# Nanobody substitutions against a DUF2283 domain protein

The surface this nanobody covers is built from helix, strand and loop, and mixes aliphatic and aromatic side chains with charged ones. It belongs to a DUF2283 domain-containing protein from a Euryarchaeota archaeon. All structures and binding outcomes here are computed from modelled complexes, not measured.

Target sequence: MMVWIELEDVVQLRIRMLLEIKPGLDIEYSIQEGNWALLTLKDGSRLIGFEFLESSDSWTRPDALLQYYEPADDGFYVGIIIPSSVLEDFKDMIFSIEEFPVTLLTYEDINIEGLVTV

Starting nanobody: QVQLQESGGGLVQAGDSLRLSCAASGRTSIDYILGWFRQAPGKEREFVAGINWTSGSKHYADFVKGRFTISRDNVKNTVYLQMNSLKPEDTAVYYCAAFPVLDFFLPNYEQVYWGQGTQVTVSS

Here is the predicted structure of the unmutated complex.
């Protein structure tokens, strides 16, 4: 049975998954204009990195590549979570720049795809 | 619940090539890197190379960039480490490992799945 799921609910599920792996992690999030979310991951006061939870269209925003690249280039963890339906187009954008040091996941990879219809 | 089975170690001469294999089984519902660590006598284990299980993104330690190549066979769920231009300082036990991507940035090896290790010896 397909179930509609809101971006905020996906964020909460992702936070739970991250805390299962790293229970002491401090995670803050913000829902962004354009229907995407930014998760900020810290260990105490130390910045670990970010996760970008993208929707079907949000990743096409003009500043997306810069938002991913700058923290990754500075050595922070960057995870990008994209709907499976746009994965190939997203890869074309990301890999038009040589080896791009980010972690790329689909909603299916985090067990969400079966719960959301777009 | 990941199980790892590795092969391909051995004794080679400096300048030779060698390919390590790691067959993975089980399901991953979270973001894991499948890859290789090595440990020389008297040293700590160090990361060599890894590949995200589900996305295929590749990661290399600085000391092996350009000489070692990691690849994946999706049909066999097998990861390969191609080691070229081997040097005596590459001598170590090489371990296949599966670990959460975040362990790369904030180590917590308590959730790491390890293979039994395969010896690589490079003589001069």
């Amino acid at each position: 049975m397909m179930v509609w799921i809101e971006l905020e609910d996906v964020v909460q599920l992702r936070i739970r998954m991250l805390l299962e792996i790293k229970p002491g992690l401090d995670i803050e999030y913000s829902i962004q204009e354009g229907n995407w979310a930014l998760l900020t991951l810290k260990d105490g006061s130390r910045l670990i990195g970010f996760e970008f939870l993208e929707s079907s269209d949000s990743w096409t925003r003009p500043d997306a590549l810069l938002q991913y690249y700058e923290p990754a280039d500075d050595g922070f963890y960057v995870g990008i979570i994209i709907p499976s339906s746009v994965l190939e187009d997203f890869k074309d954008m990301i890999f038009s720049i040589e080896e791009f040091p980010v972690t790329l996941l689909t909603y299916e990879d985090i067990n969400i795809e079966g719960l959301v219809t777009v | 619940q990941v199980q790892l089975q590795e092969s391909g170690g051995g004794l080679v001469q400096a300048g030779d090539s060698l390919r390590l294999s790691c067959a993975a089984s089980g399901r991953t519902s979270i973001d894991y890197i499948l890859g290789w660590f090595r440990q020389a006598p008297g040293k700590e284990r160090e990361f060599v190379a890894g590949i995200n299980w589900t996305s295929g993104s590749k990661h290399y330690a600085d000391f092996v960039k350009g000489r070692f190549t990691i690849s994946r066979d999706n049909v066999k769920n097998t990861v390969y480490l191609q080691m070229n231009s081997l040097k005596p300082e590459d001598t170590a036990v090489y371990y296949c490992a599966a670990f959460p991507v975040l362990d790369f940035f904030l180590p917590n090896y308590e959730q790491v799945y390890w293979g039994q290790g395969t010896q690589v010896t490079v003589s001069s």

Numbering runs sequentially along each chain, without an antibody numbering scheme. Every substitution is in the nanobody.

## Round 1: F105Y

Phe105, in CDR3, rests against the target's Phe76 and Tyr77. Relative to the starting design, is the F105Y variant predicted to bind more tightly or more loosely?

Result: More tightly, and F105Y is carried forward. Tyrosine keeps the aromatic packing, and its backbone hydrogen-bonds to target Arg46. The binder's Ile30 also moves from target Ile21 to Asp109. Since the new bond does not use the hydroxyl, the gain may reflect a subtle reseating.

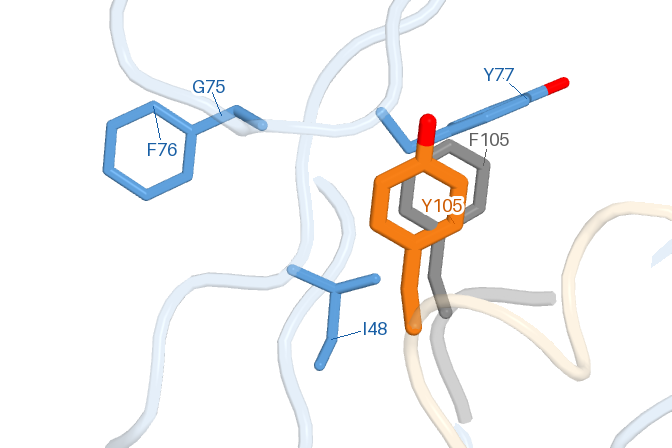
F105Y beside target Phe76 and Tyr77, with the old side chain gray, the new one orange and target residues blue. Throughout, dashed lines are the polar contacts of just the one model drawn; the text goes by what most predictions agree on, which may be fewer bonds.

## Round 2: L102I

Leu102, in CDR3, lies against the target's Lys22 and Tyr77. In what direction, if any, does L102I move predicted binding?

Result: Sharply downward, and no reliable complex emerges. Isoleucine is just as hydrophobic but branches nearer the backbone, so this site probably depends on leucine's shape.

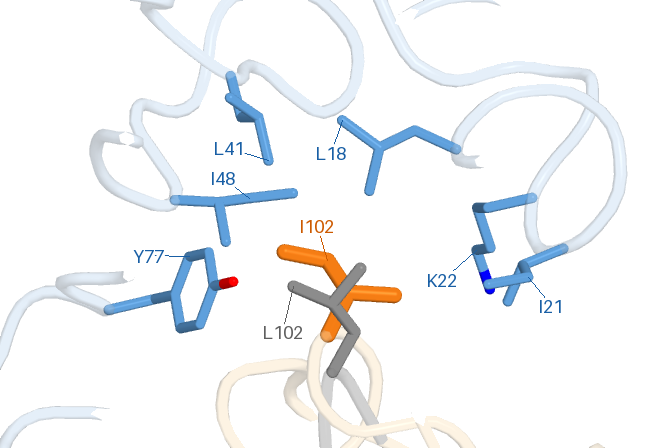
L102I among target Ile21, Lys22, Leu41 and Tyr77.

## Round 3: S55I, L102G and Q111P

Ser55, in CDR2, hydrogen-bonds to the backbone of target Val102 and touches target Leu104. In CDR3, Leu102 meets the target's Lys22 and Tyr77, while Gln111 grazes its Glu20 and Ile21. Is predicted binding gained or reduced with these substitutions?

Result: Greatly reduced, with no dependable placement on the target. Removing the Leu102 side chain is a plausible cause given round 2, but the three effects cannot be separated.

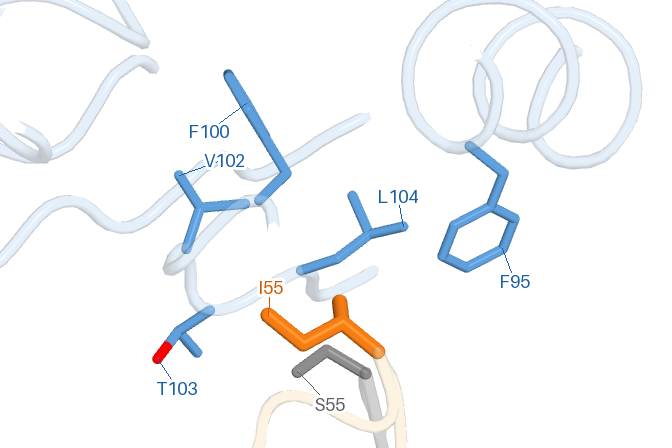
S55I, laid onto the earlier design's pose, near target Val102, Thr103 and Leu104.

## Round 4: P100A and L106P

In CDR3, Pro100 contacts target Ile21. Leu106 touches the target's Lys22 and Asp43, and its backbone hydrogen-bonds to that lysine. Relative to the best design so far, is this variant a tighter or a looser predicted binder?

Result: Much looser, and its position on the target is uncertain. Proline restricts the backbone and lacks an amide hydrogen, so removing one and adding another could reshape the loop. Either substitution may be responsible.

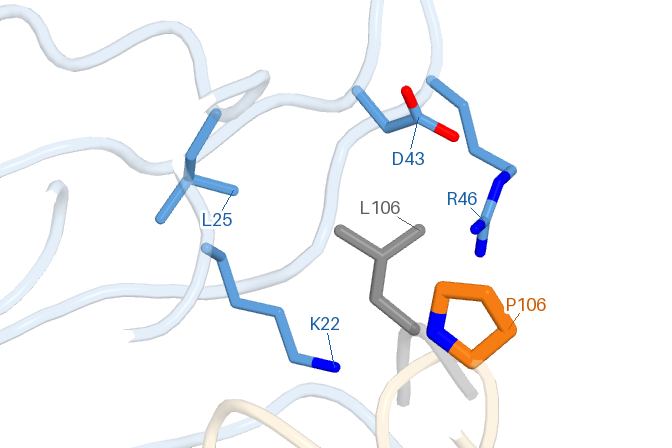
L106P, laid onto the earlier design's pose, near target Lys22 and Asp43.

## Round 5: D103E

Asp103, in CDR3, forms a salt bridge with target Lys22. Which way, if at all, does D103E move predicted binding?

Result: Downward. Glu103 finds no lasting partner, and the nanobody shifts. Its Leu102 leaves target Lys22, Ile30 returns from target Asp109 to Ile21, and Asp31 hydrogen-bonds to target Thr103. The charge is preserved, so the extra length probably misplaces the carboxylate.

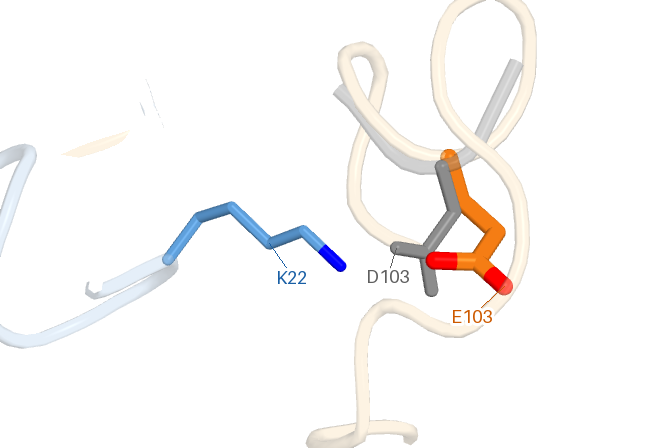
D103E beside target Lys22.

## Round 6: S57T and D103T

Ser57, in CDR2, hydrogen-bonds to the backbone of the target's Phe100 and Val102, while Asp103 pairs with target Lys22. Is binding expected to be gained or reduced with threonine at both positions?

Result: Reduced, and the model settles on no clear arrangement. Threonine cannot form the salt bridge, which may explain the loss, although an added methyl at position 57 could contribute.

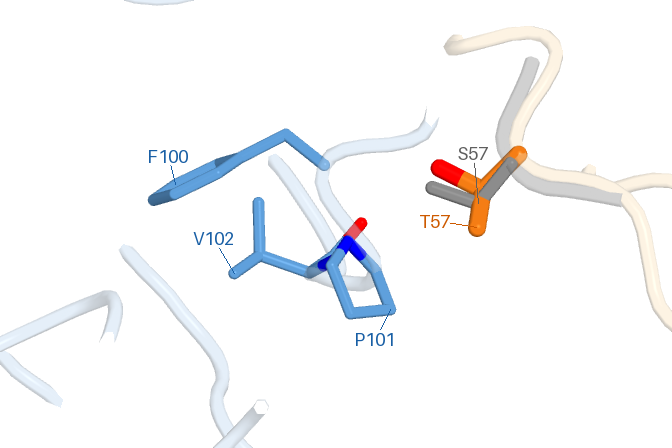
S57T, laid onto the earlier design's pose, near target Phe100, Pro101 and Val102.

## Round 7: S29R and L106Y

Ser29, in CDR1, has no consistent target contact. Leu106 holds the target's Lys22 through its backbone and packs against both that lysine and target Asp43. Is this variant predicted to be tighter or looser than the best design so far?

Result: Neither; it roughly matches and is not kept. Arg29 only brushes target Ile21. Tyr106 keeps the existing contacts and also reaches the target's Gly24, Leu25 and Ile48. The binder's Asn108 meets target Lys22, and Gln111 bonds to the backbone of target Glu20. There seems to be room for a ring, but the added contacts bring no net benefit.

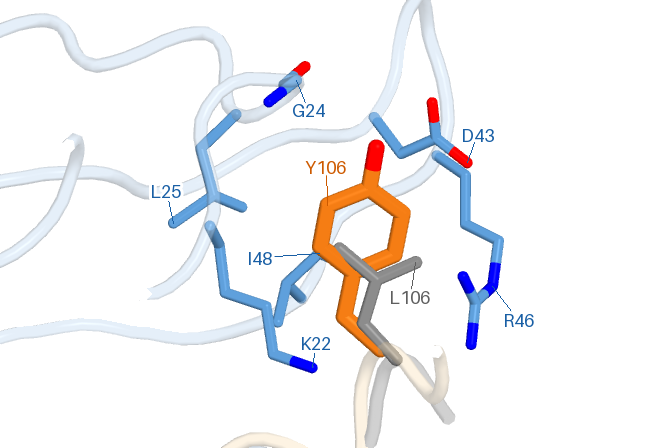
L106Y among target Lys22, Gly24, Leu25, Asp43 and Ile48.

## Round 8: D103N

Asp103 supplies the negative partner for target Lys22. In what direction, if any, does D103N move modelled binding?

Result: Downward, with no trustworthy pose. Asparagine is nearly the same size but neutral. Together with round 5, this suggests that the site needs both the charge and the short reach of aspartate.

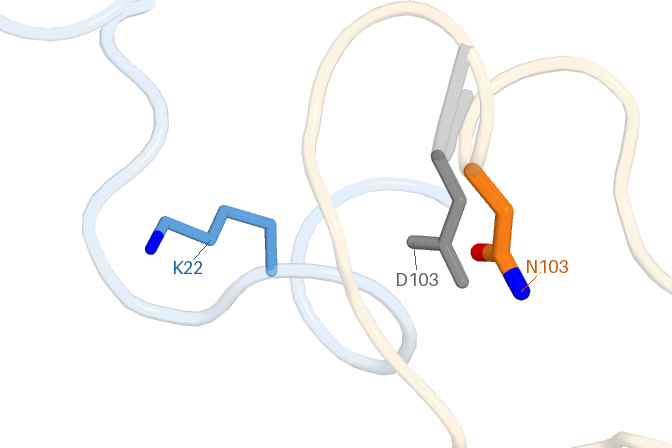
D103N beside target Lys22.

## Round 9: Y105V

Tyr105 lies against the target's Phe76 and Tyr77, with its backbone bonded to target Arg46. Is predicted binding gained or reduced with Y105V?

Result: Heavily reduced, and the nanobody cannot be placed with confidence. Phenylalanine and tyrosine both offer a broad ring to this aromatic patch, which valine is probably too small to cover.

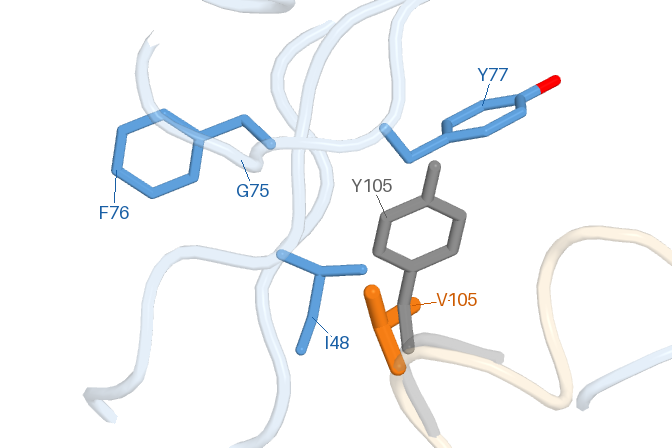
Y105V near target Phe76 and Tyr77.

## Round 10: T28I and S55P

Thr28, in CDR1, makes no persistent target contact. Ser55 bonds to the backbone of target Val102 and rests on target Leu104. Relative to the best design so far, is this variant a tighter or a looser predicted binder?

Result: Tighter, and both substitutions are carried forward. Ile28 also stays clear of the target, while Pro55 gives up the serine's contacts and only skims target Lys91. The contacts do not explain the improvement.

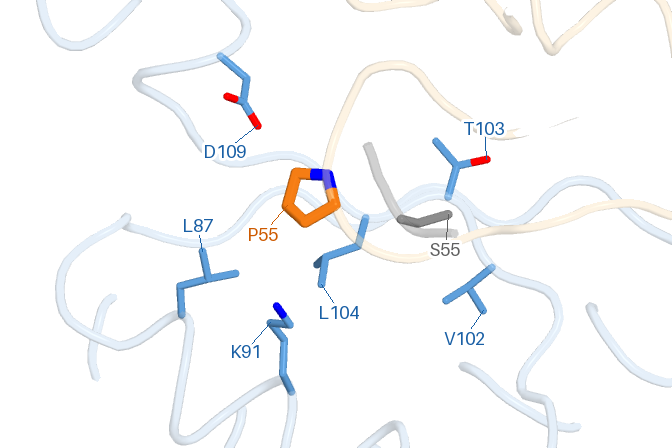
S55P with target Lys91, Val102 and Leu104.

## Round 11: I30N, T54S and P55T

Ile30, in CDR1, touches the target's Leu105 and Asp109. In CDR2, Thr54 hydrogen-bonds to the backbone of target Leu104, and Pro55 grazes target Lys91. Which way, if at all, do these substitutions move predicted binding?

Result: Strongly upward, and all three are kept. Asn30 hydrogen-bonds to target Asp109. Ser54 retains the bond to target Leu104 and now packs against it. Thr55 bonds to the backbone of target Val102 and contacts that residue, Thr103 and Leu104. The binder's Asp31 trades target Ile21 and a salt bridge with Arg14 for target Leu105, and Ser57 loses its bond to target Val102.

An amide plausibly suits a carboxylate better than isoleucine does, and small hydroxyl side chains suit exposed backbone. No substitution can be credited alone, however.

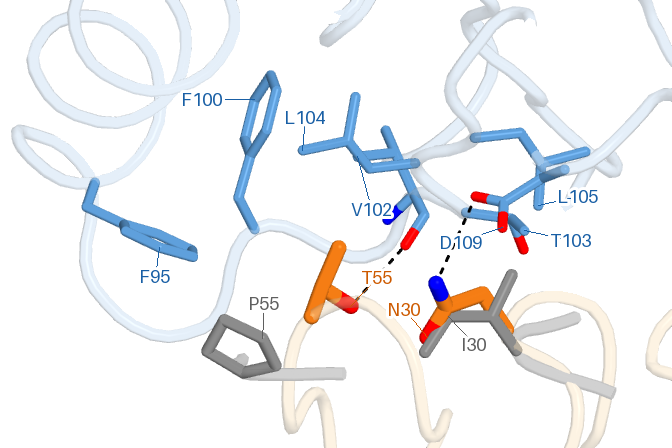
P55T and I30N, with the old binder laid onto the new pose, near target Val102, Thr103, Leu104 and Asp109.

## Round 12: D103L and L106A

Asp103 pairs with target Lys22. Leu106 bonds to that lysine through its backbone and lies against it and the target's Asp43 and Ile48. Is predicted binding gained or reduced with this pair?

Result: Greatly reduced. Leu103 rests on target Ile21 with no salt bridge, and Ala106 keeps only its packing against target Lys22 and Ile48. The binder's Leu102 loses the lysine too. New hydrogen bonds from its Ser57, Tyr105 and Pro107 do not compensate. The missing charge is a likely cause, as in round 8.

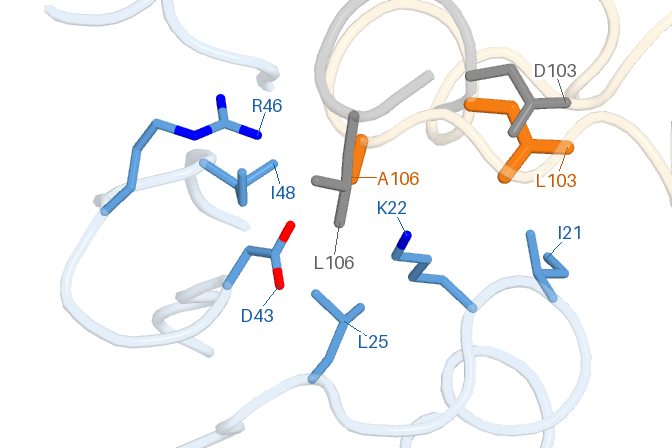
L106A and D103L near target Ile21, Lys22, Asp43 and Ile48.

## Round 13: Q111K

Gln111 lightly touches the target's Glu20 and Ile21. Is the Q111K variant expected to bind more tightly or more loosely than the best design so far?

Result: Neither; it is about level, so glutamine stays. Lys111 hydrogen-bonds to the backbone of target Glu20, while Thr55 loses contact with target Leu104. A bond at the interface's rim, where water competes, may be worth little.

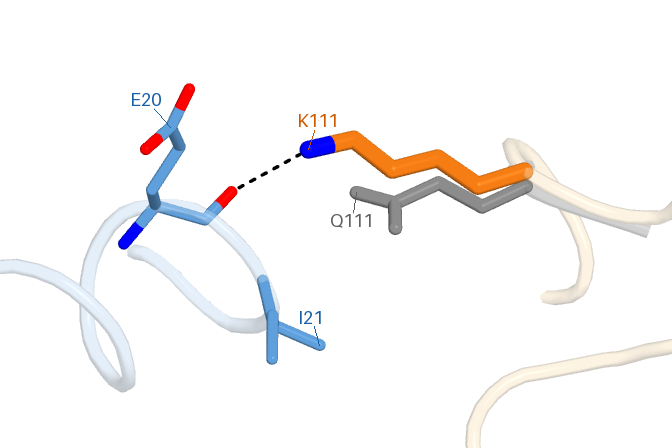
Q111K beside target Glu20 and Ile21.

## Round 14: N52I and L106A

Asn52, in CDR2, hydrogen-bonds to target Thr103. Leu106 contacts the target's Lys22, Asp43 and Ile48. In what direction, if any, does this pair move predicted binding?

Result: No clear direction, and neither substitution is kept. Ile52 replaces the hydrogen bond with packing on target Thr103. Ala106 loses target Asp43 but preserves the backbone bond to Lys22. Its tolerance here points to D103L as the main problem in round 12, although neither was tested alone.

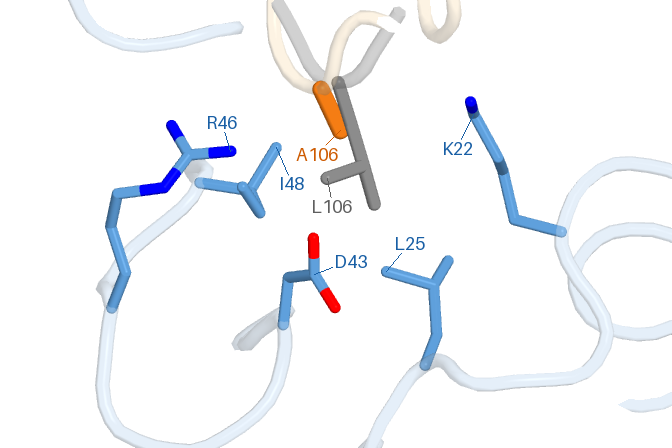
L106A near target Lys22, Asp43 and Ile48.

## Round 15: N108D

Asn108, in CDR3, makes only glancing contact with target Lys22. Is predicted binding gained or reduced with N108D?

Result: Neither; it is essentially unchanged, so asparagine stays. Asp108 forms a salt bridge with the lysine, and Ser57 bonds to the backbone of target Phe100. With Asp103 already serving that lysine, another carboxylate may add little.

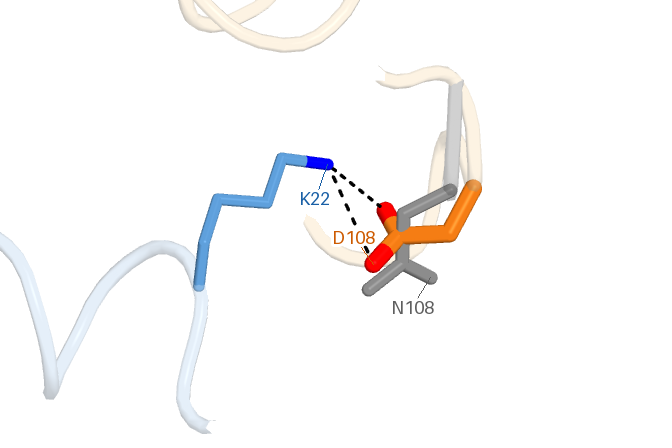
N108D beside target Lys22.

## The best design and what the target favors

The best design comes from round 11 and carries T28I, I30N, T54S, S55T and F105Y. It is predicted to bind far better than the start, with a confidently modelled interface.

Final nanobody: QVQLQESGGGLVQAGDSLRLSCAASGRISNDYILGWFRQAPGKEREFVAGINWSTGSKHYADFVKGRFTISRDNVKNTVYLQMNSLKPEDTAVYYCAAFPVLDFYLPNYEQVYWGQGTQVTVSS

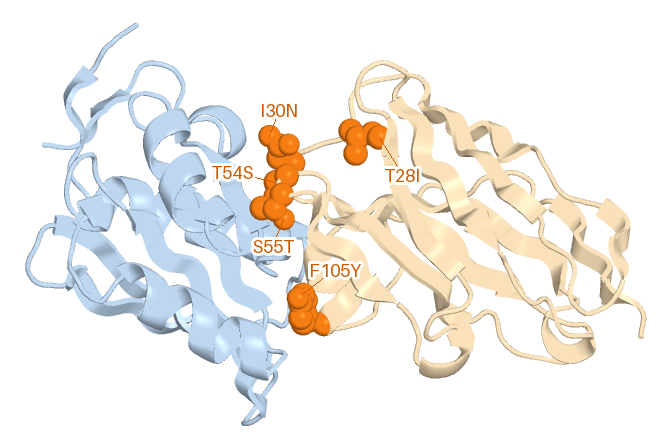
The final complex, with the target pale blue, the binder pale orange and side chains that differ from the start as orange spheres.

In CDR3, the predictions favor leucine at 102 against the target's Lys22 and Tyr77, aspartate at 103 for that lysine, and an aromatic ring at 105, preferably tyrosine, against the target's Phe76 and Tyr77. The binder's Pro100 and Val101 add packing on target Ile21 and Tyr77, respectively. At 106, the backbone bond to target Lys22 appears more important than side-chain size.

In CDR1 and CDR2, they favor small polar residues as a group: Asn30 facing target Asp109, and Ser54 and Thr55 along the target backbone from Val102 to Leu104.

They disfavor isoleucine at 102, a longer or uncharged residue at 103, valine at 105, and P100A combined with L106P. Extra polar contacts from 108 or 111 bring no clear predicted gain.